# Mutating a minibinder against an ArsR/SmtB transcription factor

The target is a metalloregulator ArsR/SmtB family transcription factor from Acidobacteriota.

Target sequence: MTPRAKSAASETPQAGKTPRLTRAQRTSILKALADPKRFELLERIARSQCPLGCSEAMEALAIAPATLSHHIKELHTSGLIDVRREGKFAFLSIKPHVLEAIAEGLASLARPNCGRS

Starting binder: NKKKKKKKKKKKEKKEILQIFYNIMSILLLVHPGNKKKLGRLIRAIVKQIAEIFGVDPKEVNKFLKQLSKAKSMEEAQKIISKFFFKIAKKL

Predicted complex (target, then binder):
């Protein structure tokens, strides 16, 4: 019920270090990664040397436009991808620092720590 | 009947956990090409977690890590990862 669009994270100072994820951000990312088709989309975006077009993604995944739109929304809201619009087309690209942050969180679970994180 | 239902739920949860680990490891290779030292540390730590959770033989872990370090392409690395995770999934 807050209709305000948030132009997220771009105003956050980046010192070249991966910011720590909150618990909510981590949950959002893990949920976004759990769907097989959504992960296939993410994987194709990551493999592209250039931003991946939505028409190309839809054809490659053999999914309906509404399904693609849902997956893009989940990936974008979690912070895993950027969406850039050029006219009526949208182009998708990976945000590698977010993937690095979730991997760091998982790696810290493999090391003994008092937090049981 | 309850015993079978509980066992099926536990198996499903382990498959979901394994899928998440697979997804993260696969995508890390695609987005970390320039920071190999950090990537290597992350991969080793994640594989140790997998080995603990799923009871993977240390010899298989060492073989996987050695094969991955020798991979010359993203396609080869992904194939090595897929094979390792498939072996674990097969035992579930």
């Amino acid at each position: 019920m807050t209709p305000r669009a948030k132009s997220a994270a771009s105003e956050t100072p980046q010192a070249g270090k991966t910011p720590r994820l909150t618990r909510a951000q981590r949950t959002s990312i893990l949920k976004a990664l759990a769907d097989p088709k959504r992960f296939e989309l993410l994987e194709r975006i990551a493999r592209s040397q250039c931003p991946l077009g939505c028409s190309e993604a839809m054809e490659a995944l053999a999914i309906a436009p509404a399904t693609l739109s849902h997956h893009i929304k989940e990936l974008h809201t979690s912070g895993l991808i950027d969406v850039r619009r050029e006219g009526k087309f949208a182009f998708l690209s990976i945000k590698p620092h977010v993937l690095e942050a979730i991997a760091e969180g998982l790696a810290s679970l493999a090391r003994p720590n008092c937090g049981r994180s | 009947n309850k015993k079978k239902k509980k066992k099926k739920k536990k198996k499903k949860e382990k498959k979901e956990i394994l899928q998440i680990f697979y997804n993260i490891m696969s995508i890390l290779l695609l987005v970390h090409p320039g920071n190999k030292k950090k990537l290597g540390r992350l991969i080793r730590a994640i594989v140790k977690q997998i080995a603990e959770i799923f009871g993977v033989d240390p010899k298989e872990v060492n073989k996987f890590l050695k094969q991955l370090s020798k991979a010359k392409s993203m396609e080869e690395a992904q194939k090595i990862i897929s094979k390792f995770f498939f072996k674990i999934a097969k035992k579930l």

All structures and binding outcomes here come from a prediction model, and none has been measured.

## The first helix and the loop after it

The I24T+K38R+L42F mutant is predicted to be a worse binder than the starting design, which remains the baseline. Originally, binder Ile24 rests against target Leu33 and Leu106, Lys38 pairs with target Glu100 and Glu104, and Leu42 meets target Ala103 and Glu104. Polar threonine may suit the leucine patch poorly, but the mutant cannot be placed reliably, so the cause is unclear.

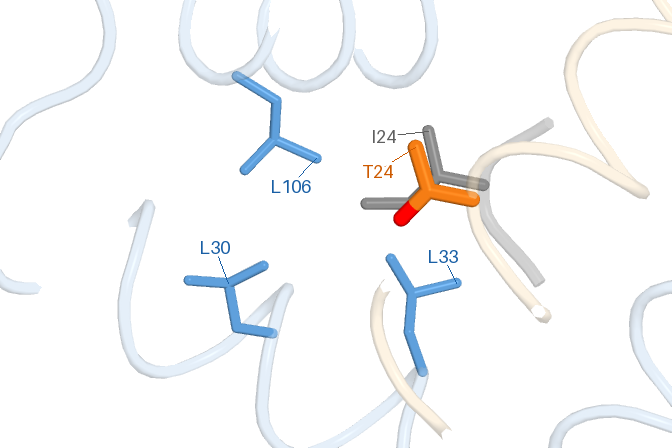
I24T near target Leu30, Leu33 and Leu106, with the old side chain gray, the new one orange and target residues blue. Throughout, dashed lines are the polar contacts of just the one model drawn; a bond that most other predictions lack is treated as absent in the text.

As a set, I27L+H32F+G40A appears to favor predicted binding strongly, and becomes the baseline. Binder Leu27 keeps target Phe39, Leu42 and Leu99 while giving up Glu43 and Ala46. In the loop, Phe32 lies against target Pro96, a plausible nonpolar partner for its ring, whereas histidine touched Glu100. Position 40 stays off the interface, and binder Arg41 gains salt bridges to target Glu100 and Glu104. No single mutation can take the credit.

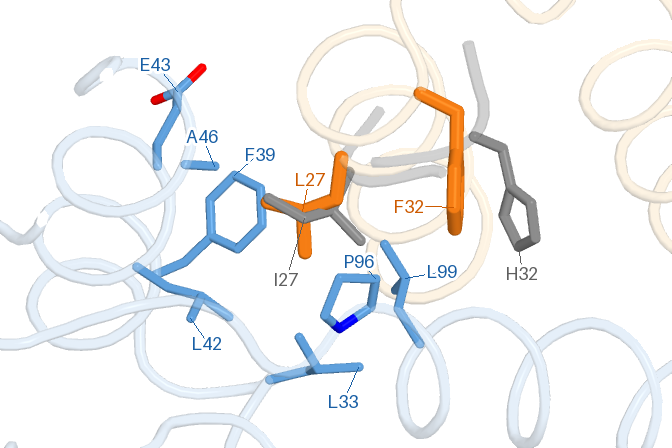
I27L and H32F with target Phe39, Leu42, Pro96 and Leu99.

Modelled against the target, K7F+L30D shows a large loss in affinity. Binder position 7 makes no lasting contact either way. Binder Leu30 covers target Ala46 and Arg47, while aspartate forms a salt bridge to Arg47 but leaves Ala46 and sits near negative Glu43. Repulsion and lost packing may outweigh the new pairing. Binder Arg41 also loses its bridge to target Glu100.

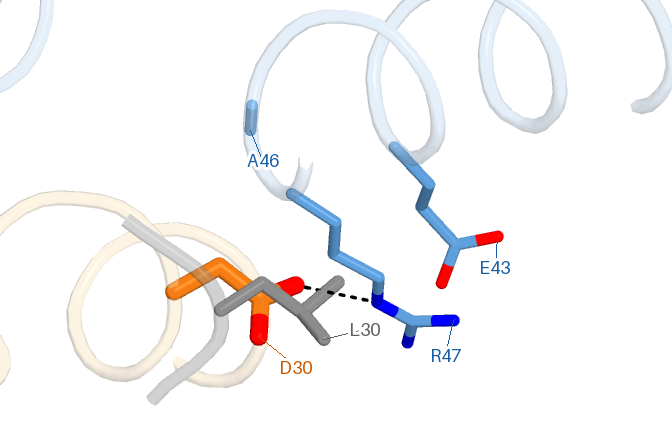
L30D beside target Glu43, Ala46 and Arg47.

With F32T+I53V, the binder is expected to bind much less tightly. Small, polar threonine gives up the ring's contact with target Pro96, and binder Arg41 again loses its bridge to target Glu100. Position 53 stays off the interface, making the loop mutation the likelier cause.

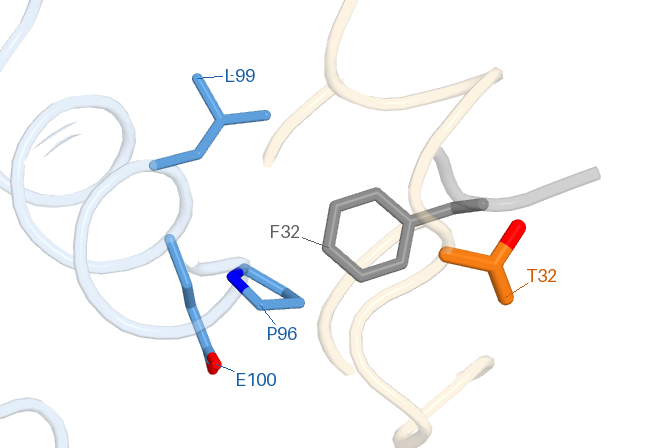
F32T with target Pro96, Leu99 and Glu100.

For V31E+A45M+E52R, the computed call is far worse, and no dependable complex emerges. In the baseline, Val31 nestles among target Ile94, Pro96 and Leu99, Glu52 pairs with target Arg111, and Ala45 has no lasting contact. A charge in that hydrophobic patch could hurt, as could one arginine facing another.

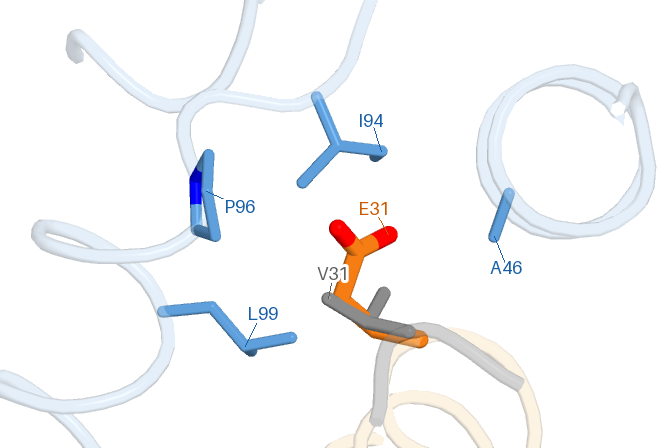
V31E near target Ile94, Pro96 and Leu99.

The predicted binding of I24L+G55K+D57S outperforms the baseline, and all three mutations carry forward. Binder Ile24 touches target Leu33 and Ala103, and leucine adds Leu99, Ile102 and Leu106, perhaps because it branches farther from the backbone. Binder Glu16 and Ile20 also settle onto target Ala34, with Ile20 reaching Leu33 too. Loop positions 55 and 57 have no stable target contact, though they could matter indirectly.

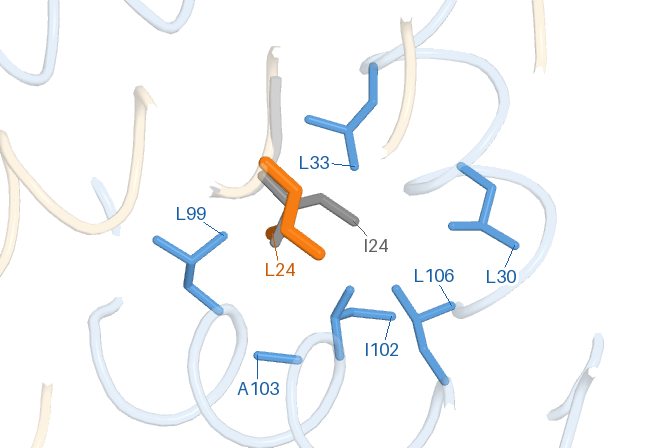
I24L among target Leu33, Leu99, Ile102, Ala103 and Leu106.

## The face formed by both helices

The E16M+L30I+L42F mutant is predicted to be a worse binder than the baseline. Met16 only grazes target Ala34, where glutamate rested. Ile30 adds target Glu43 and Phe42 adds target Ala103, but binder Leu24 loses target Leu99 and Arg41 its bridge to target Glu100. The bulky ring may be disturbing the fit nearby.

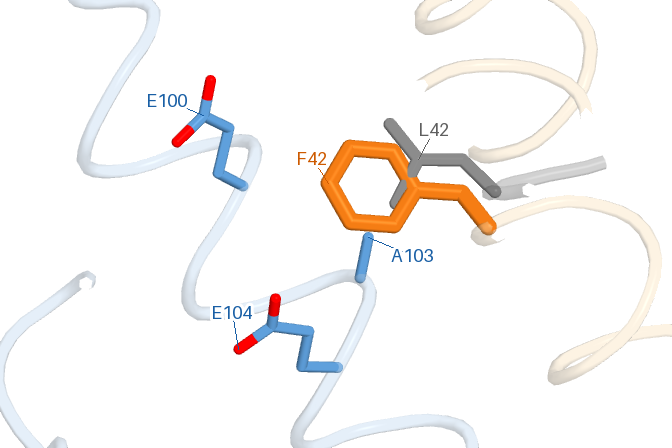
L42F against target Glu100, Ala103 and Glu104.

Taken together, F21Y+L27A+R41K appears to disfavor predicted binding strongly. Tyr21 retains the contact with target Leu106, but the short Ala27 no longer reaches target Leu42, and Lys41 makes neither of arginine's salt bridges. Both losses plausibly matter: keeping a positive charge does not guarantee keeping its partners.

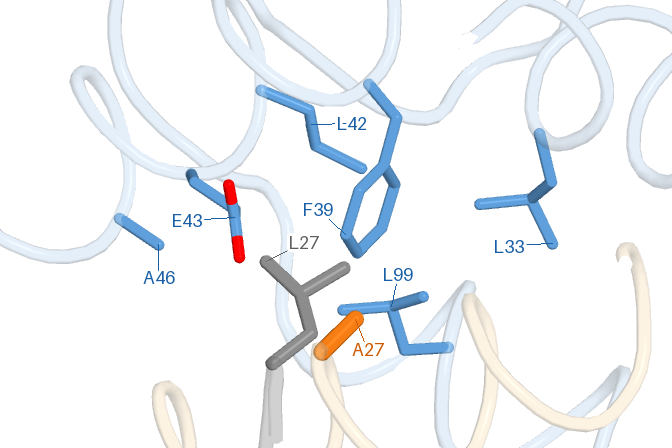
L27A with target Phe39, Leu42 and Leu99.

Modelled against the target, N23W+Q49F shows a loss in affinity. Binder Asn23 and Gln49 hydrogen-bond to the target backbone at Leu33 and Ala107, respectively. Trp23 instead spreads over target Ala34, Asp35, Pro36 and Phe39, and Phe49 over target Leu106, Leu109 and Ala110. The added surface apparently fails to repay the lost bonds and binder Leu24's separation from target Leu99 and Ala103.

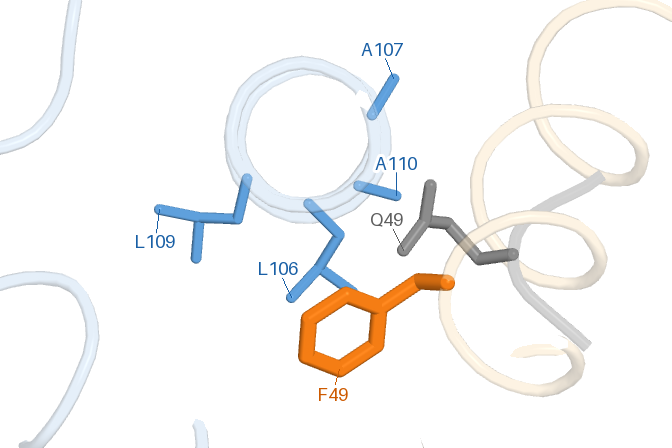
Q49F near target Leu106, Ala107, Leu109 and Ala110.

With L30I+Q49A, the binder is expected to bind about as tightly, so the baseline stays. Isoleucine covers target Ala46 and Arg47 as leucine does. Ala49 drops the hydrogen bond to target Ala107 and merely brushes the surface, suggesting that this bond is dispensable.

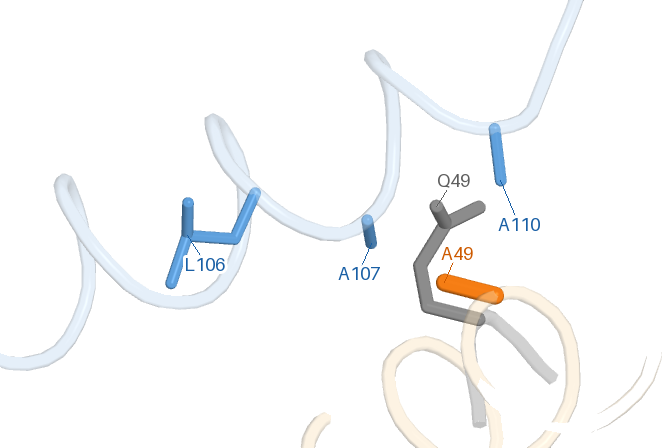
Q49A near target Leu106, Ala107 and Ala110.

For N23D+L28Y+L42F, the computed call is far worse, with no trustworthy placement to inspect. Aspartate lacks the amide donor that Asn23 can offer the target Leu33 backbone. The rings might also crowd the spots where binder Leu28 meets target Leu99 and Ala103, and binder Leu42 meets target Glu100 and Glu104.

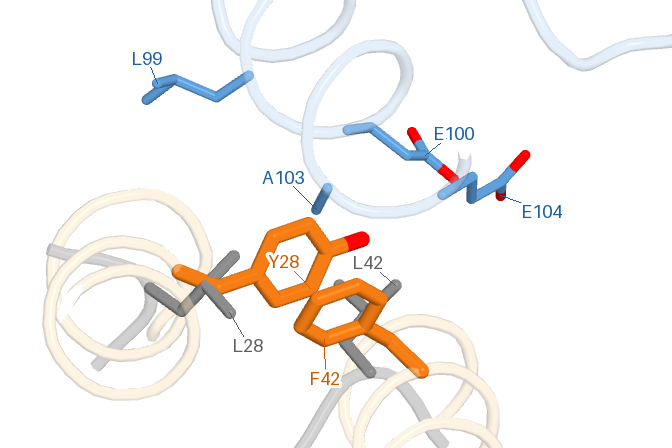
L28Y and L42F with target Leu99, Glu100, Ala103 and Glu104.

The predicted binding of L28E+V31T+F32M falls far below the baseline, again without a convincing complex. The original side chains together cover target Ile94, Pro96, Leu99 and Ala103. Bringing a charge and a hydroxyl to this nonpolar surface, while removing the ring, probably makes it less favorable to bury.

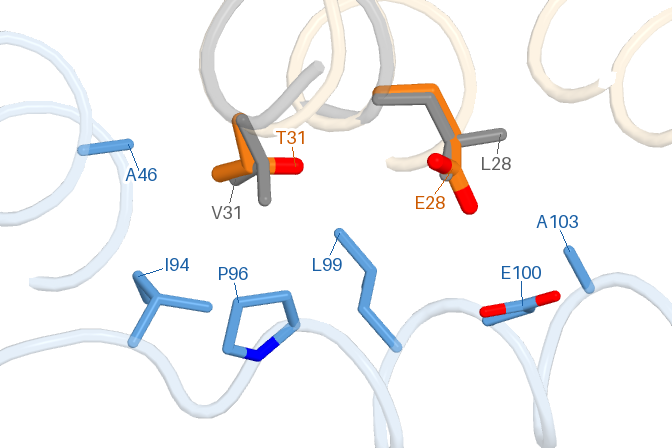
V31T and L28E overlaid on the baseline's pose, near target Ile94, Pro96, Leu99 and Ala103.

## Around target Ala34, Pro96 and Ala107

The Q19R+I46L mutant is predicted to be a better binder, and becomes the baseline. Gln19 only skims target Leu33, whereas arginine rests on target Ala34. On the binder's second helix, Leu46 extends isoleucine's contact with target Ala103 to Leu106 and Ala107. Either gain in packing could explain the result, which comes despite Gln49 losing its backbone hydrogen bond.

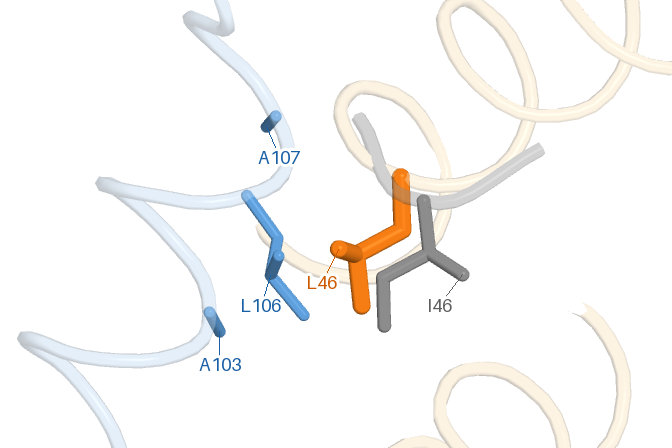
I46L against target Ala103, Leu106 and Ala107.

As a set, R19D+V31I+F32Y appears to disfavor predicted binding strongly. Asp19 lets go of target Ala34, Ile31 retains only target Ile94, and Tyr32 trades target Pro96 for packing and a hydrogen bond with Glu100. Two conservative-looking mutations thus leave the proline behind, which may contribute to the drop.

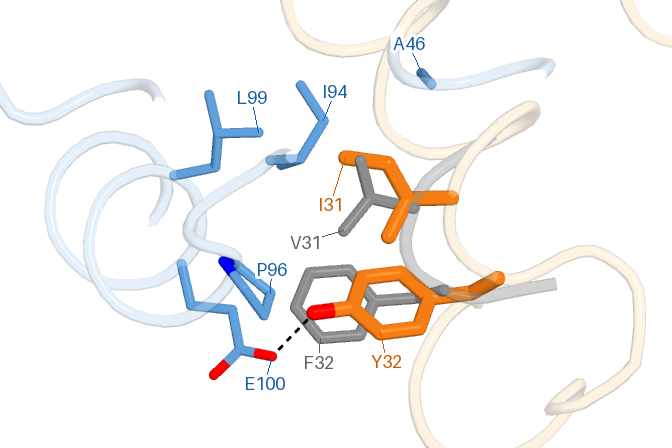
V31I and F32Y with target Ile94, Pro96, Leu99 and Glu100.

Modelled against the target, I20Q+N23S+V31L shows a large loss in affinity, and its position on the target is uncertain. Glutamine makes Ile20's contact site on target Leu33 and Ala34 more polar, serine may be too short for Asn23's hydrogen bond, and leucine may fit Val31's niche poorly.

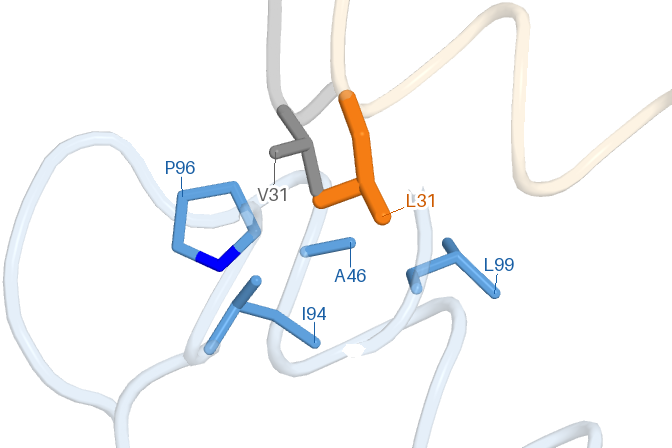
V31L near target Ile94, Pro96 and Leu99.

With I20L+K38N, the binder is expected to bind less tightly. Position 20 shifts from target Leu33 and Ala34 to target Leu30 and Leu106, while binder Phe21 loses that same Leu106. Neutral Asn38 offers target Glu100 a hydrogen bond in place of lysine's salt bridge. Either change could be responsible.

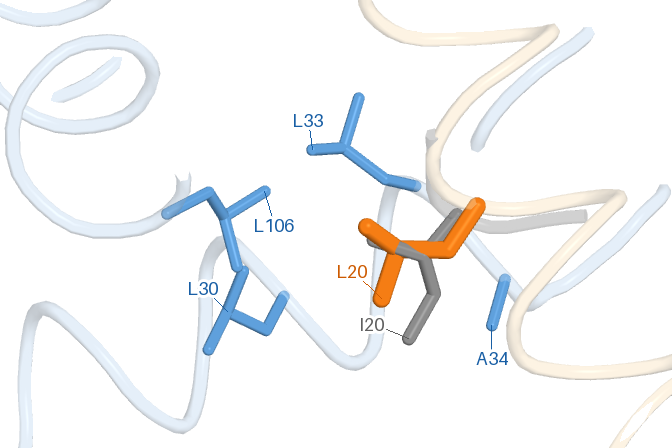
I20L among target Leu30, Leu33, Ala34 and Leu106.

For E16I+Q49D+E52D, the computed call is little difference, and the baseline stays. Ile16 has only a glancing contact with target Ala34, Asp49 hydrogen-bonds to the target Ala107 backbone, and the shorter Asp52 loses the salt bridge to target Arg111. These positions seem tolerant, although opposing effects could be cancelling.

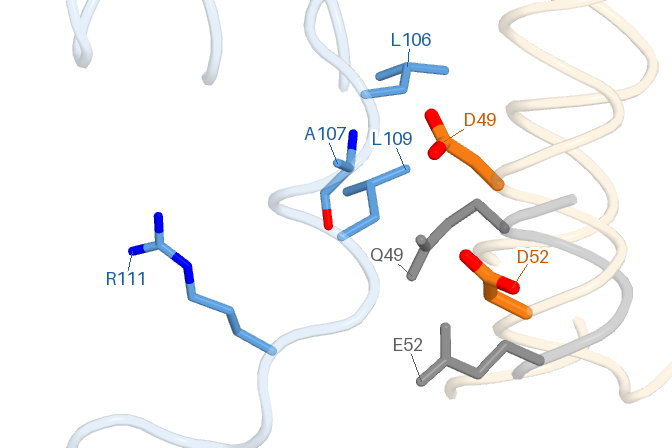
Q49D and E52D with target Ala107, Leu109 and Arg111.

## The whole interface

The best design carries I27L+H32F+G40A, I24L+G55K+D57S and Q19R+I46L. It is predicted to bind far better than the start, with a confidently modelled interface.

Final binder: NKKKKKKKKKKKEKKEILRIFYNLMSLLLLVFPGNKKKLARLIRALVKQIAEIFKVSPKEVNKFLKQLSKAKSMEEAQKIISKFFFKIAKKL

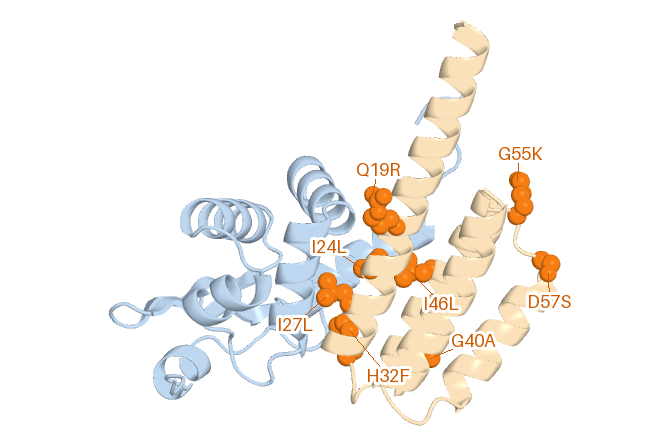
The final complex, with the target pale blue, the binder pale orange and side chains that differ from the start as orange spheres.

The predictions favor an aliphatic center on the binder: Ile20 on target Leu33 and Ala34, leucines at 24, 27 and 28 around target Leu99, and Leu46 against target Ala103, Leu106 and Ala107. They favor Val31 and Phe32 over target Pro96, and accept leucine or isoleucine at binder position 30. The preferred polar contacts are Asn23 to the target Leu33 backbone, Lys38 to target Glu100, and Arg41 to target Glu100 and Glu104. Binder positions 16, 49 and 52 look more forgiving.

The predictions argue against acidic residues at 23, 28, 30 or 31, small side chains at 27 or 32, and phenylalanine at 42. Shape seems to matter as well as hydrophobicity, since every mutant replacing Val31 fares far worse, even with isoleucine or leucine. Because the mutations come in groups, each of these preferences remains an inference.